# A nanobody on the strand-and-helix face of a DUF4783 domain protein

The surface covered by this binder is formed by a short strand and the helix that follows it. The strand offers an acidic residue and a greasy edge, while the helix adds an exposed aromatic patch with polar and charged groups around it. The target is a DUF4783 domain-containing protein from Marinilabiliaceae, and the binder is a nanobody. Structures and binding changes alike came from a structure prediction model, and nothing here was measured.

Target sequence: MIFLLTPWWLLSQGVRQAPLPPQVVEAVRKGDVTRLTPYLNDKIELVLPGESGIFSKEQAHFILKNFFADNKVSSFQVLHYGTRQSATFAIGEYKCINEHYRIYFLVKTGKENRPLIHQIRIEKQE

Starting nanobody: QVQLQESGGGLVQAGGSLRLSCAASGTTISKMYMGWYRQAPGKERELVAGISNKGNTVYADSVKSRFTISRDNAKNTVYLQMNSLKPEDTAVYYCAAFYARRYSTEYWGQGTQVTVSS

Residues are numbered sequentially along each chain, not by an antibody scheme.

On the target, the strand runs through Glu51, Ser52, Gly53, Ile54 and Phe55, and the helix contributes Glu58, Gln59, His61, Phe62, Ile63, Lys65, Asn66, Ala69 and Asp70. In the starting model, the nanobody's Tyr33 (CDR1) hydrogen-bonded to Glu51 and packed on Phe62 and Ile63. Its Phe98 (CDR3) lay against Gln59, Phe62 and Ile63. Ala100 and Ser104, also in CDR3, both met Phe55, while Asn56 in CDR2 hydrogen-bonded to Asp70. Each mutant below is compared with the current lead, which at first is this starting design.

## A100R and S104G

The first mutant put arginine at binder position 100 and glycine at 104, both in CDR3. The pair was expected to hurt binding badly, so the starting design remained the current lead. Ala100 had packed on the target's Glu51 and Phe55, and Ser104 on Phe55. With the substitutions, the model no longer placed either residue with confidence. Arginine is long and charged, which probably suited a small side chain's place beside Phe55 poorly, but the loss of the serine side chain may also have contributed.

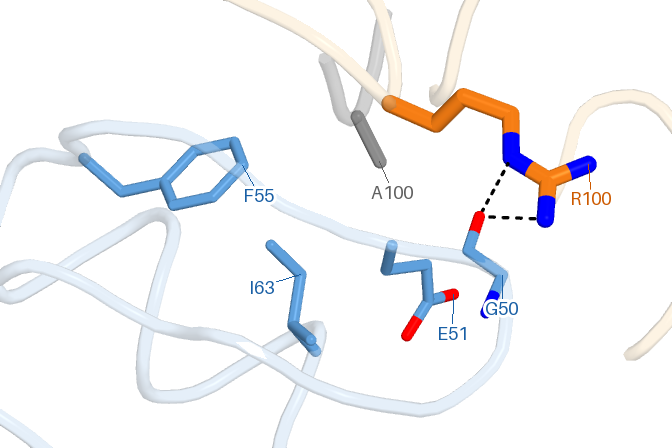
Close-up of A100R with target residues Gly50, Glu51, Phe55 and Ile63; the old side chain is gray, the new one orange and the target blue. In every panel, a dashed line is a polar contact in that particular model; the text goes by what most predictions agree on, which may be fewer bonds.

## A100L and S104G

Here leucine replaced Ala100, and glycine replaced Ser104. A large loss was predicted, and the current lead was unchanged. The alanine's packing on Glu51 and Phe55 and the serine's on Phe55 gave way to a placement the model did not trust. Leucine carries no charge, so charge alone cannot account for both this result and the arginine one. Side-chain size at 100 is a possible reason, as is the glycine that the two mutants shared.

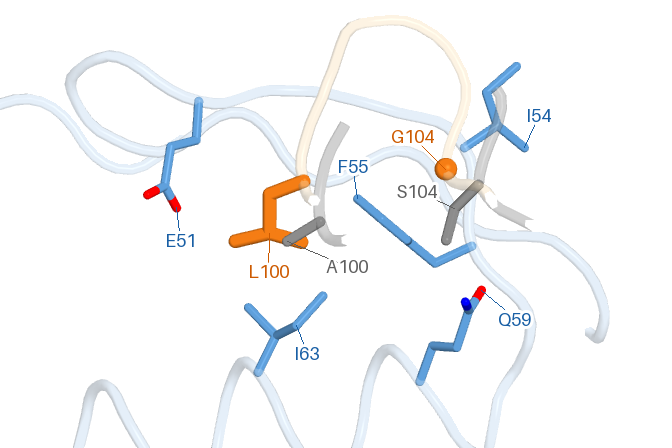
Close-up of A100L and S104G with target residues Glu51, Ile54, Phe55, Gln59 and Ile63.

## Y59G and S104T

This mutant exchanged Tyr59, in CDR2, for glycine and Ser104 for threonine. It was expected to hurt, though less severely than a collapse of the interface would, and it was set aside. The backbone of Tyr59 had hydrogen-bonded to the target's Lys65; Gly59 only grazed that lysine. Thr104 lost the serine's packing on Phe55 and made just a light contact with Gln59. Weaker contacts at both sites plausibly explain the drop, but their shares cannot be separated.

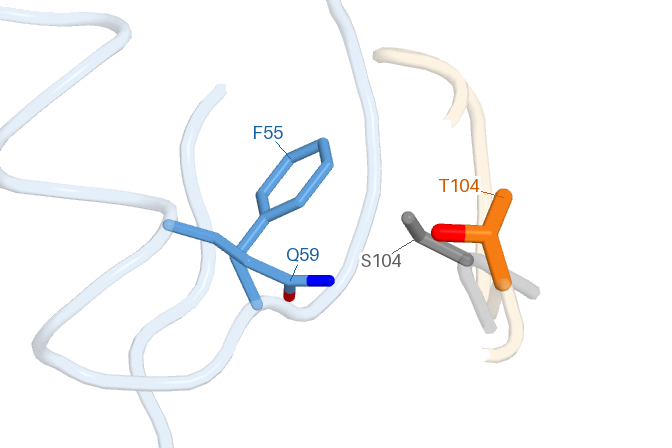
Close-up of S104T with target residues Phe55 and Gln59.

## Y33N and S104I

Asparagine was placed at position 33 in CDR1 and isoleucine at 104 in CDR3. Together they were expected to hurt severely, leaving the current lead in place. Tyr33 had combined a hydrogen bond to Glu51 with packing on Glu51, Phe62 and Ile63, and Ser104 had packed on Phe55. Neither new residue was positioned reliably. Asparagine is polar and has no aromatic ring to set against Phe62, a likely handicap, though the bulkier isoleucine could have done harm too.

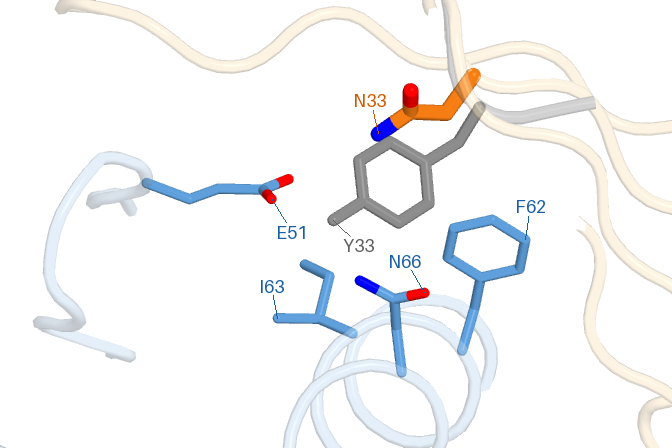
Close-up of Y33N with target residues Glu51, Phe62, Ile63 and Asn66.

## N56Q and F98W

In CDR2, Asn56 became glutamine; in CDR3, Phe98 became tryptophan. The model expected a heavy loss of binding, and the mutant was not kept. Before the change, Asn56 hydrogen-bonded to Asp70 and Phe98 packed on Gln59, Phe62 and Ile63. Afterwards the model gave no dependable position for either replacement. Both new side chains keep the general chemistry of the old ones but are larger, so a lack of room is a reasonable guess at one site or both.

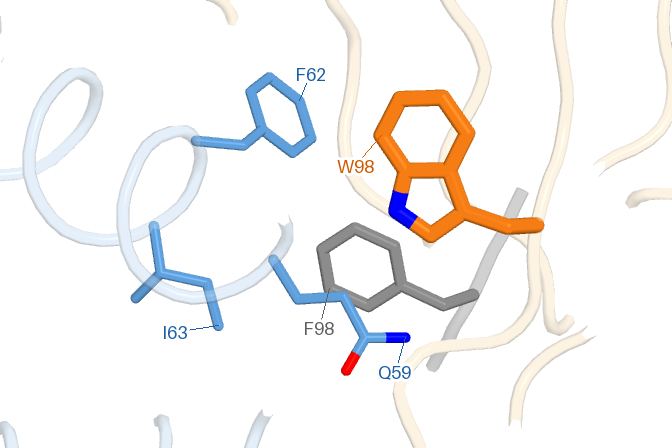
Close-up of F98W with target residues Gln59, Phe62 and Ile63.

## G35L and F98Q

The next mutant carried leucine in place of Gly35 in CDR1 and glutamine in place of Phe98. Binding was predicted to suffer greatly, and the current lead stood. Gly35 had made only slight contact with Phe62, whereas Phe98 had packed on Phe62, Ile63 and Gln59. Confidence in the placement of both positions was lost. Glutamine is a polar stand-in for an aromatic ring on a largely greasy patch, which probably counted against it, but added bulk at 35 cannot be excluded.

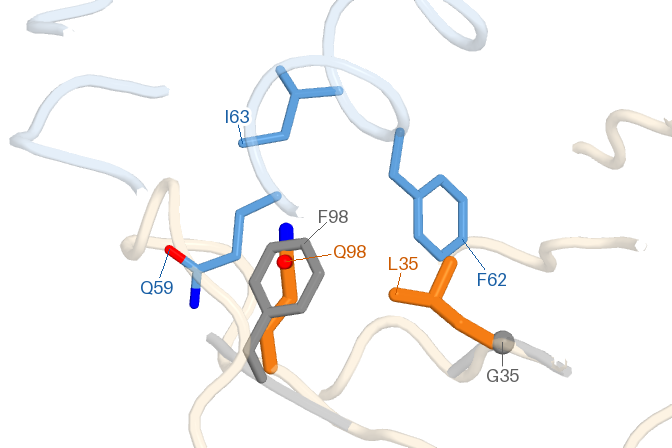
Close-up of F98Q and G35L, with the mutant laid onto the earlier design's pose, and target residues Gln59, Phe62 and Ile63.

## K54R and Y99F

Lys54 in CDR2 was changed to arginine, and Tyr99 in CDR3 to phenylalanine. This pair was expected to help, and it became the current lead. Lys54 had no steady contact with the target, while Arg54 lightly touched Pro49 and Gly50. Phe99 kept the faint contact with Phe55 that Tyr99 had made. Such small differences do not really explain the gain, and which substitution mattered more is unknown.

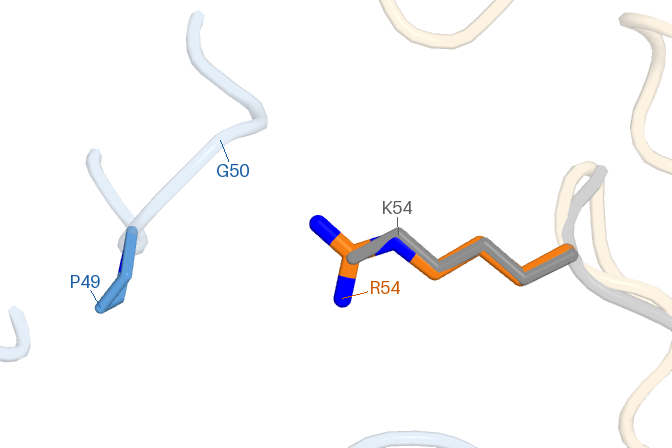
Close-up of K54R with target residues Pro49 and Gly50.

## Y59D and E106H

Aspartate now replaced Tyr59, and histidine replaced Glu106 in CDR3. The mutant was expected to make essentially no difference, and the current lead was retained. Asp59 lost the backbone hydrogen bond to Lys65 and merely brushed that residue. His106 gave up the glutamate's hydrogen bond to Ser56 but kept its packing on Gln59, and it also removed a negative charge sitting close to the target's Glu58. Relief of that repulsion may have offset the lost hydrogen bonds.

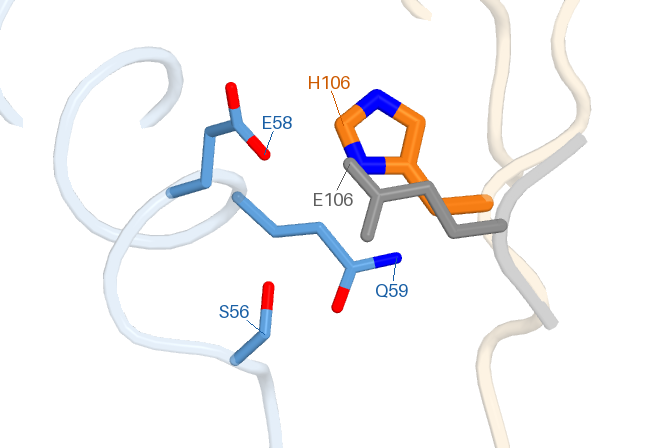
Close-up of E106H with target residues Ser56, Glu58 and Gln59.

## M34V and N56S

Valine took the place of Met34 in CDR1, and serine that of Asn56 in CDR2. The model expected the two to help, so both were carried into a new current lead. Val34 touched Phe62 as lightly as the methionine had, and Ser56 preserved the hydrogen bond to Asp70 with a shorter side chain. Elsewhere, the binder's unchanged Tyr33 now also packed on Asn66. That extra contact may have contributed, but it is modest, and neither substitution can claim the improvement alone.

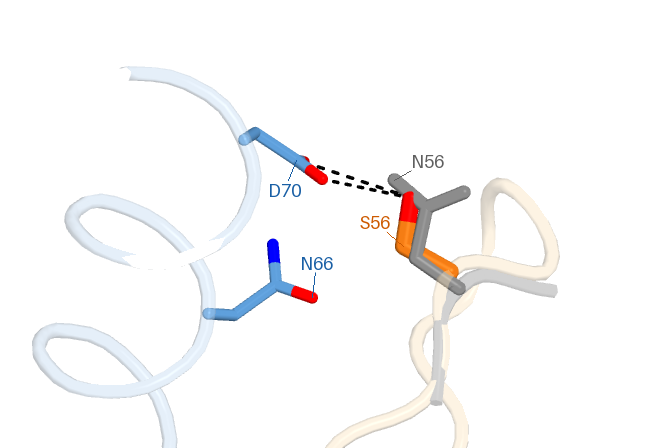
Close-up of N56S with target residues Asn66 and Asp70.

## A100V and E106S

Two CDR3 residues changed: Ala100 to valine and Glu106 to serine. The combination was expected to help, and it became the current lead. Val100 held the alanine's contacts with Glu51 and Phe55. Ser106 replaced the glutamate's packing on Gln59 with a hydrogen bond to it, and took a negative charge away from Glu58. The binder's Tyr37 and Trp108 now packed on Glu58 as well. Less repulsion near Glu58 is a plausible reason, although the valine may also have played a part.

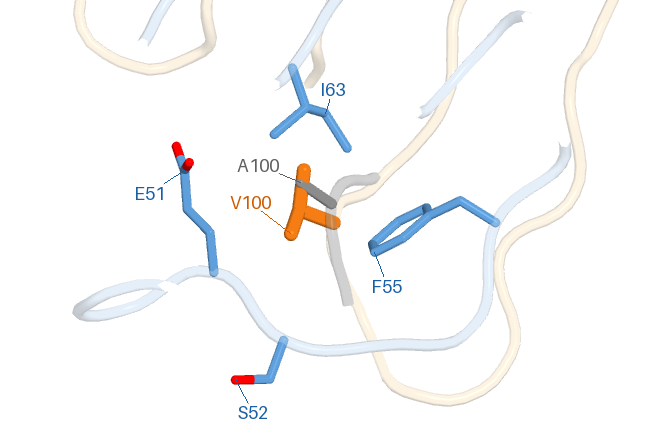
Close-up of A100V with target residues Glu51, Ser52, Phe55 and Ile63.

## F98R and F99E

This mutant replaced neighboring CDR3 phenylalanines, with arginine at 98 and glutamate at 99. It was expected to hurt badly, and the current lead did not change. Phe98 had packed on Gln59, Phe62 and Ile63, while Phe99 had only skimmed Phe55. The model could not place either charged replacement with any assurance. Exchanging aromatic rings for charges beside greasy target residues probably did the damage, with position 98 having more contact to lose.

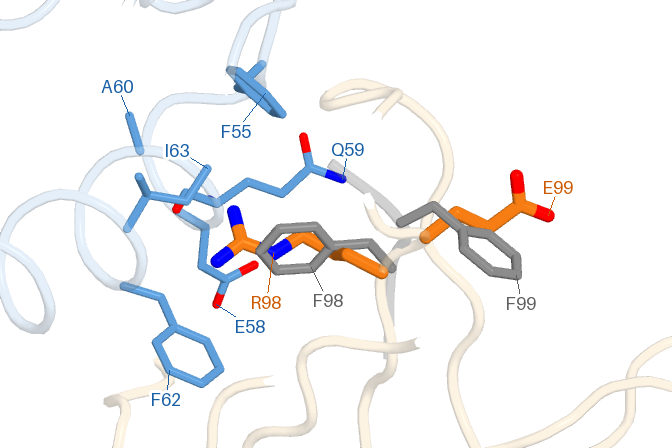
Close-up of F98R and F99E, with the mutant laid onto the earlier design's pose, and target residues Phe55, Glu58, Gln59, Ala60, Phe62 and Ile63.

## F98Y and V100A

Tyrosine was substituted for Phe98, and alanine returned at position 100. A severe loss was predicted, so the mutant was dropped. Tyr98 actually kept the contacts with Gln59, Phe62 and Ile63, added packing on Phe55, and hydrogen-bonded to the backbone of Gln59. Ala100 still packed on Glu51 but lost Phe55. That single lost contact seems too little to explain so large a drop, particularly as earlier leads had carried alanine there, so the cause remains unclear.

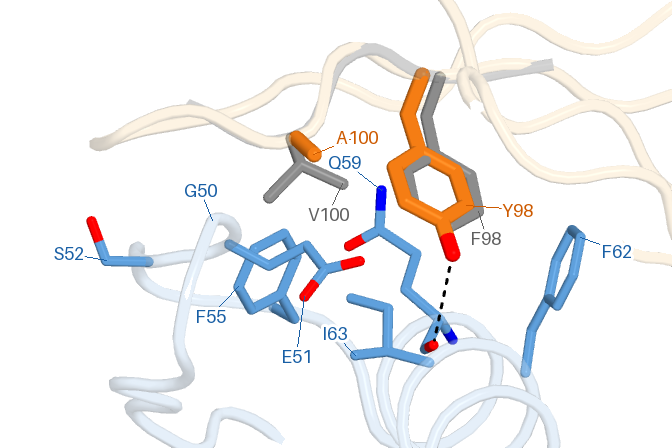
Close-up of F98Y and V100A with target residues Gly50, Glu51, Ser52, Phe55, Gln59, Phe62 and Ile63.

## Y33V and R102Q

Valine was introduced for Tyr33 and glutamine for Arg102 in CDR3. Binding was expected to be hurt severely, and the current lead held. Tyr33 had hydrogen-bonded to Glu51 and packed on Glu51, Phe62, Ile63 and Asn66; Arg102 had paired backbone to backbone with Ile54. Neither position was modelled confidently after the change. Valine is greasy but can neither form the tyrosine's side-chain hydrogen bond nor supply a ring, a likely part of the problem, though the effect of R102Q was not isolated.

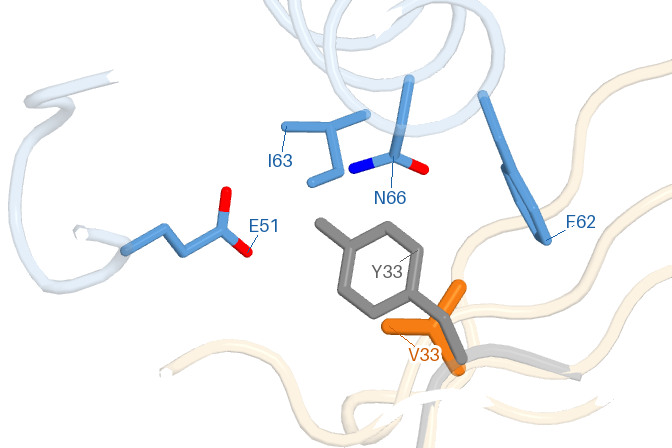
Close-up of Y33V, with the mutant laid onto the earlier design's pose, and target residues Glu51, Phe62, Ile63 and Asn66.

## G50L and V100R

The binder's own Gly50, in CDR2, became leucine, and Val100 became arginine. The pair was expected to hurt a great deal, and it was rejected. Gly50 had barely met the target's Phe62, while Val100 had packed on Glu51 and Phe55. The model lost its certainty about where both residues sat. A long, charged side chain probably fit poorly where compact valine had met Phe55, but the larger residue at 50 may share the blame.

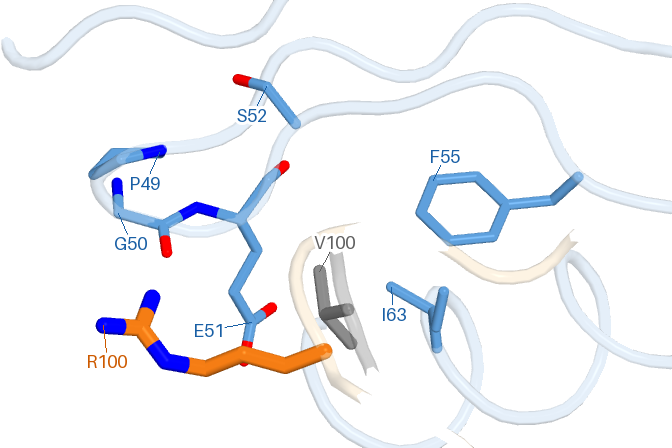
Close-up of V100R, with the mutant laid onto the earlier design's pose, and target residues Pro49, Gly50, Glu51, Ser52, Phe55 and Ile63.

## Y33S and Y59F

Serine replaced Tyr33, and phenylalanine replaced Tyr59. The mutant was expected to hurt severely, and the current lead was kept. Ser33 still packed on Phe62 but lost the hydrogen bond to Glu51 and the packing on Glu51, Ile63 and Asn66. Phe59 touched Lys65 as faintly as Tyr59 had in the lead. The contacts therefore point to the loss of the large aromatic side chain at 33, without proving that Y59F was harmless.

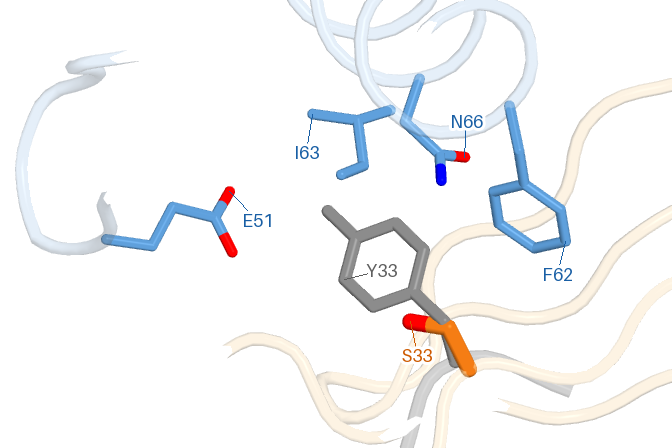
Close-up of Y33S with target residues Glu51, Phe62, Ile63 and Asn66.

## The final design

The best design overall was the mutant that introduced A100V and E106S, which also carried K54R, Y99F, M34V and N56S. It was predicted to bind far better than the starting nanobody, with a confidently modelled interface. In that model, Arg54 formed a salt bridge with Glu51, and framework Arg45 formed one with Glu58.

Final nanobody: QVQLQESGGGLVQAGGSLRLSCAASGTTISKMYVGWYRQAPGKERELVAGISNRGSTVYADSVKSRFTISRDNAKNTVYLQMNSLKPEDTAVYYCAAFFVRRYSTSYWGQGTQVTVSS

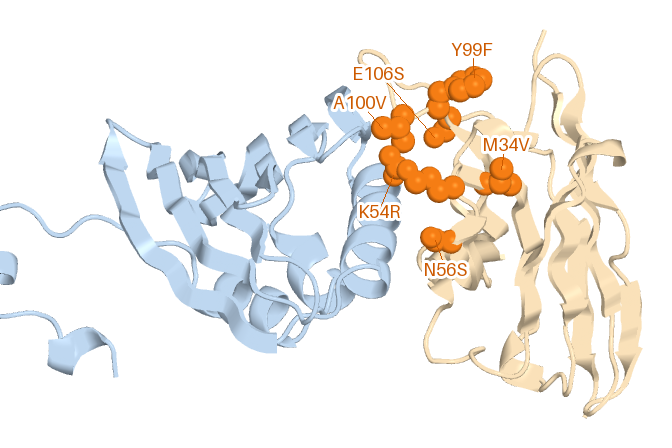
The whole final complex, with the target pale blue, the binder pale orange, and the side chains that differ from the start shown as orange spheres.

## What this target wants from a binder

The predictions favor an aromatic anchor at each of two binder positions. Tyr33 joins a hydrogen bond to Glu51 with packing on Phe62 and Ile63, and asparagine, valine and serine all came with large predicted losses. Phe98 covers Gln59, Phe62 and Ile63; tryptophan, glutamine, arginine and even tyrosine did badly there, though always beside a second substitution.

Position 100, facing Glu51 and Phe55, appears to want a compact, greasy residue. Valine was in the best design, and arginine failed in two different pairings. Leucine's failure is less clear because S104G came with it. Serine is the safest choice at 104, since glycine, threonine and isoleucine all appeared in losing pairs.

Around this core, polar groups should match their partners. Position 56 suits a short side chain that can hydrogen-bond to Asp70, as asparagine and serine both did. Arginine at 54 can pair with the acidic Glu51. At 106, near Glu58, small and uncharged serine looks preferable to glutamate. Tyr59 is best left alone: none of its replacements brought a gain, although aspartate was tolerated alongside E106H.

What to avoid, then, is charge or extra bulk against Phe55, polar replacements for the rings over Phe62 and Ile63, and negative charge near Glu58. Because every mutant changed two residues, these remain computed preferences, best tested next one substitution at a time.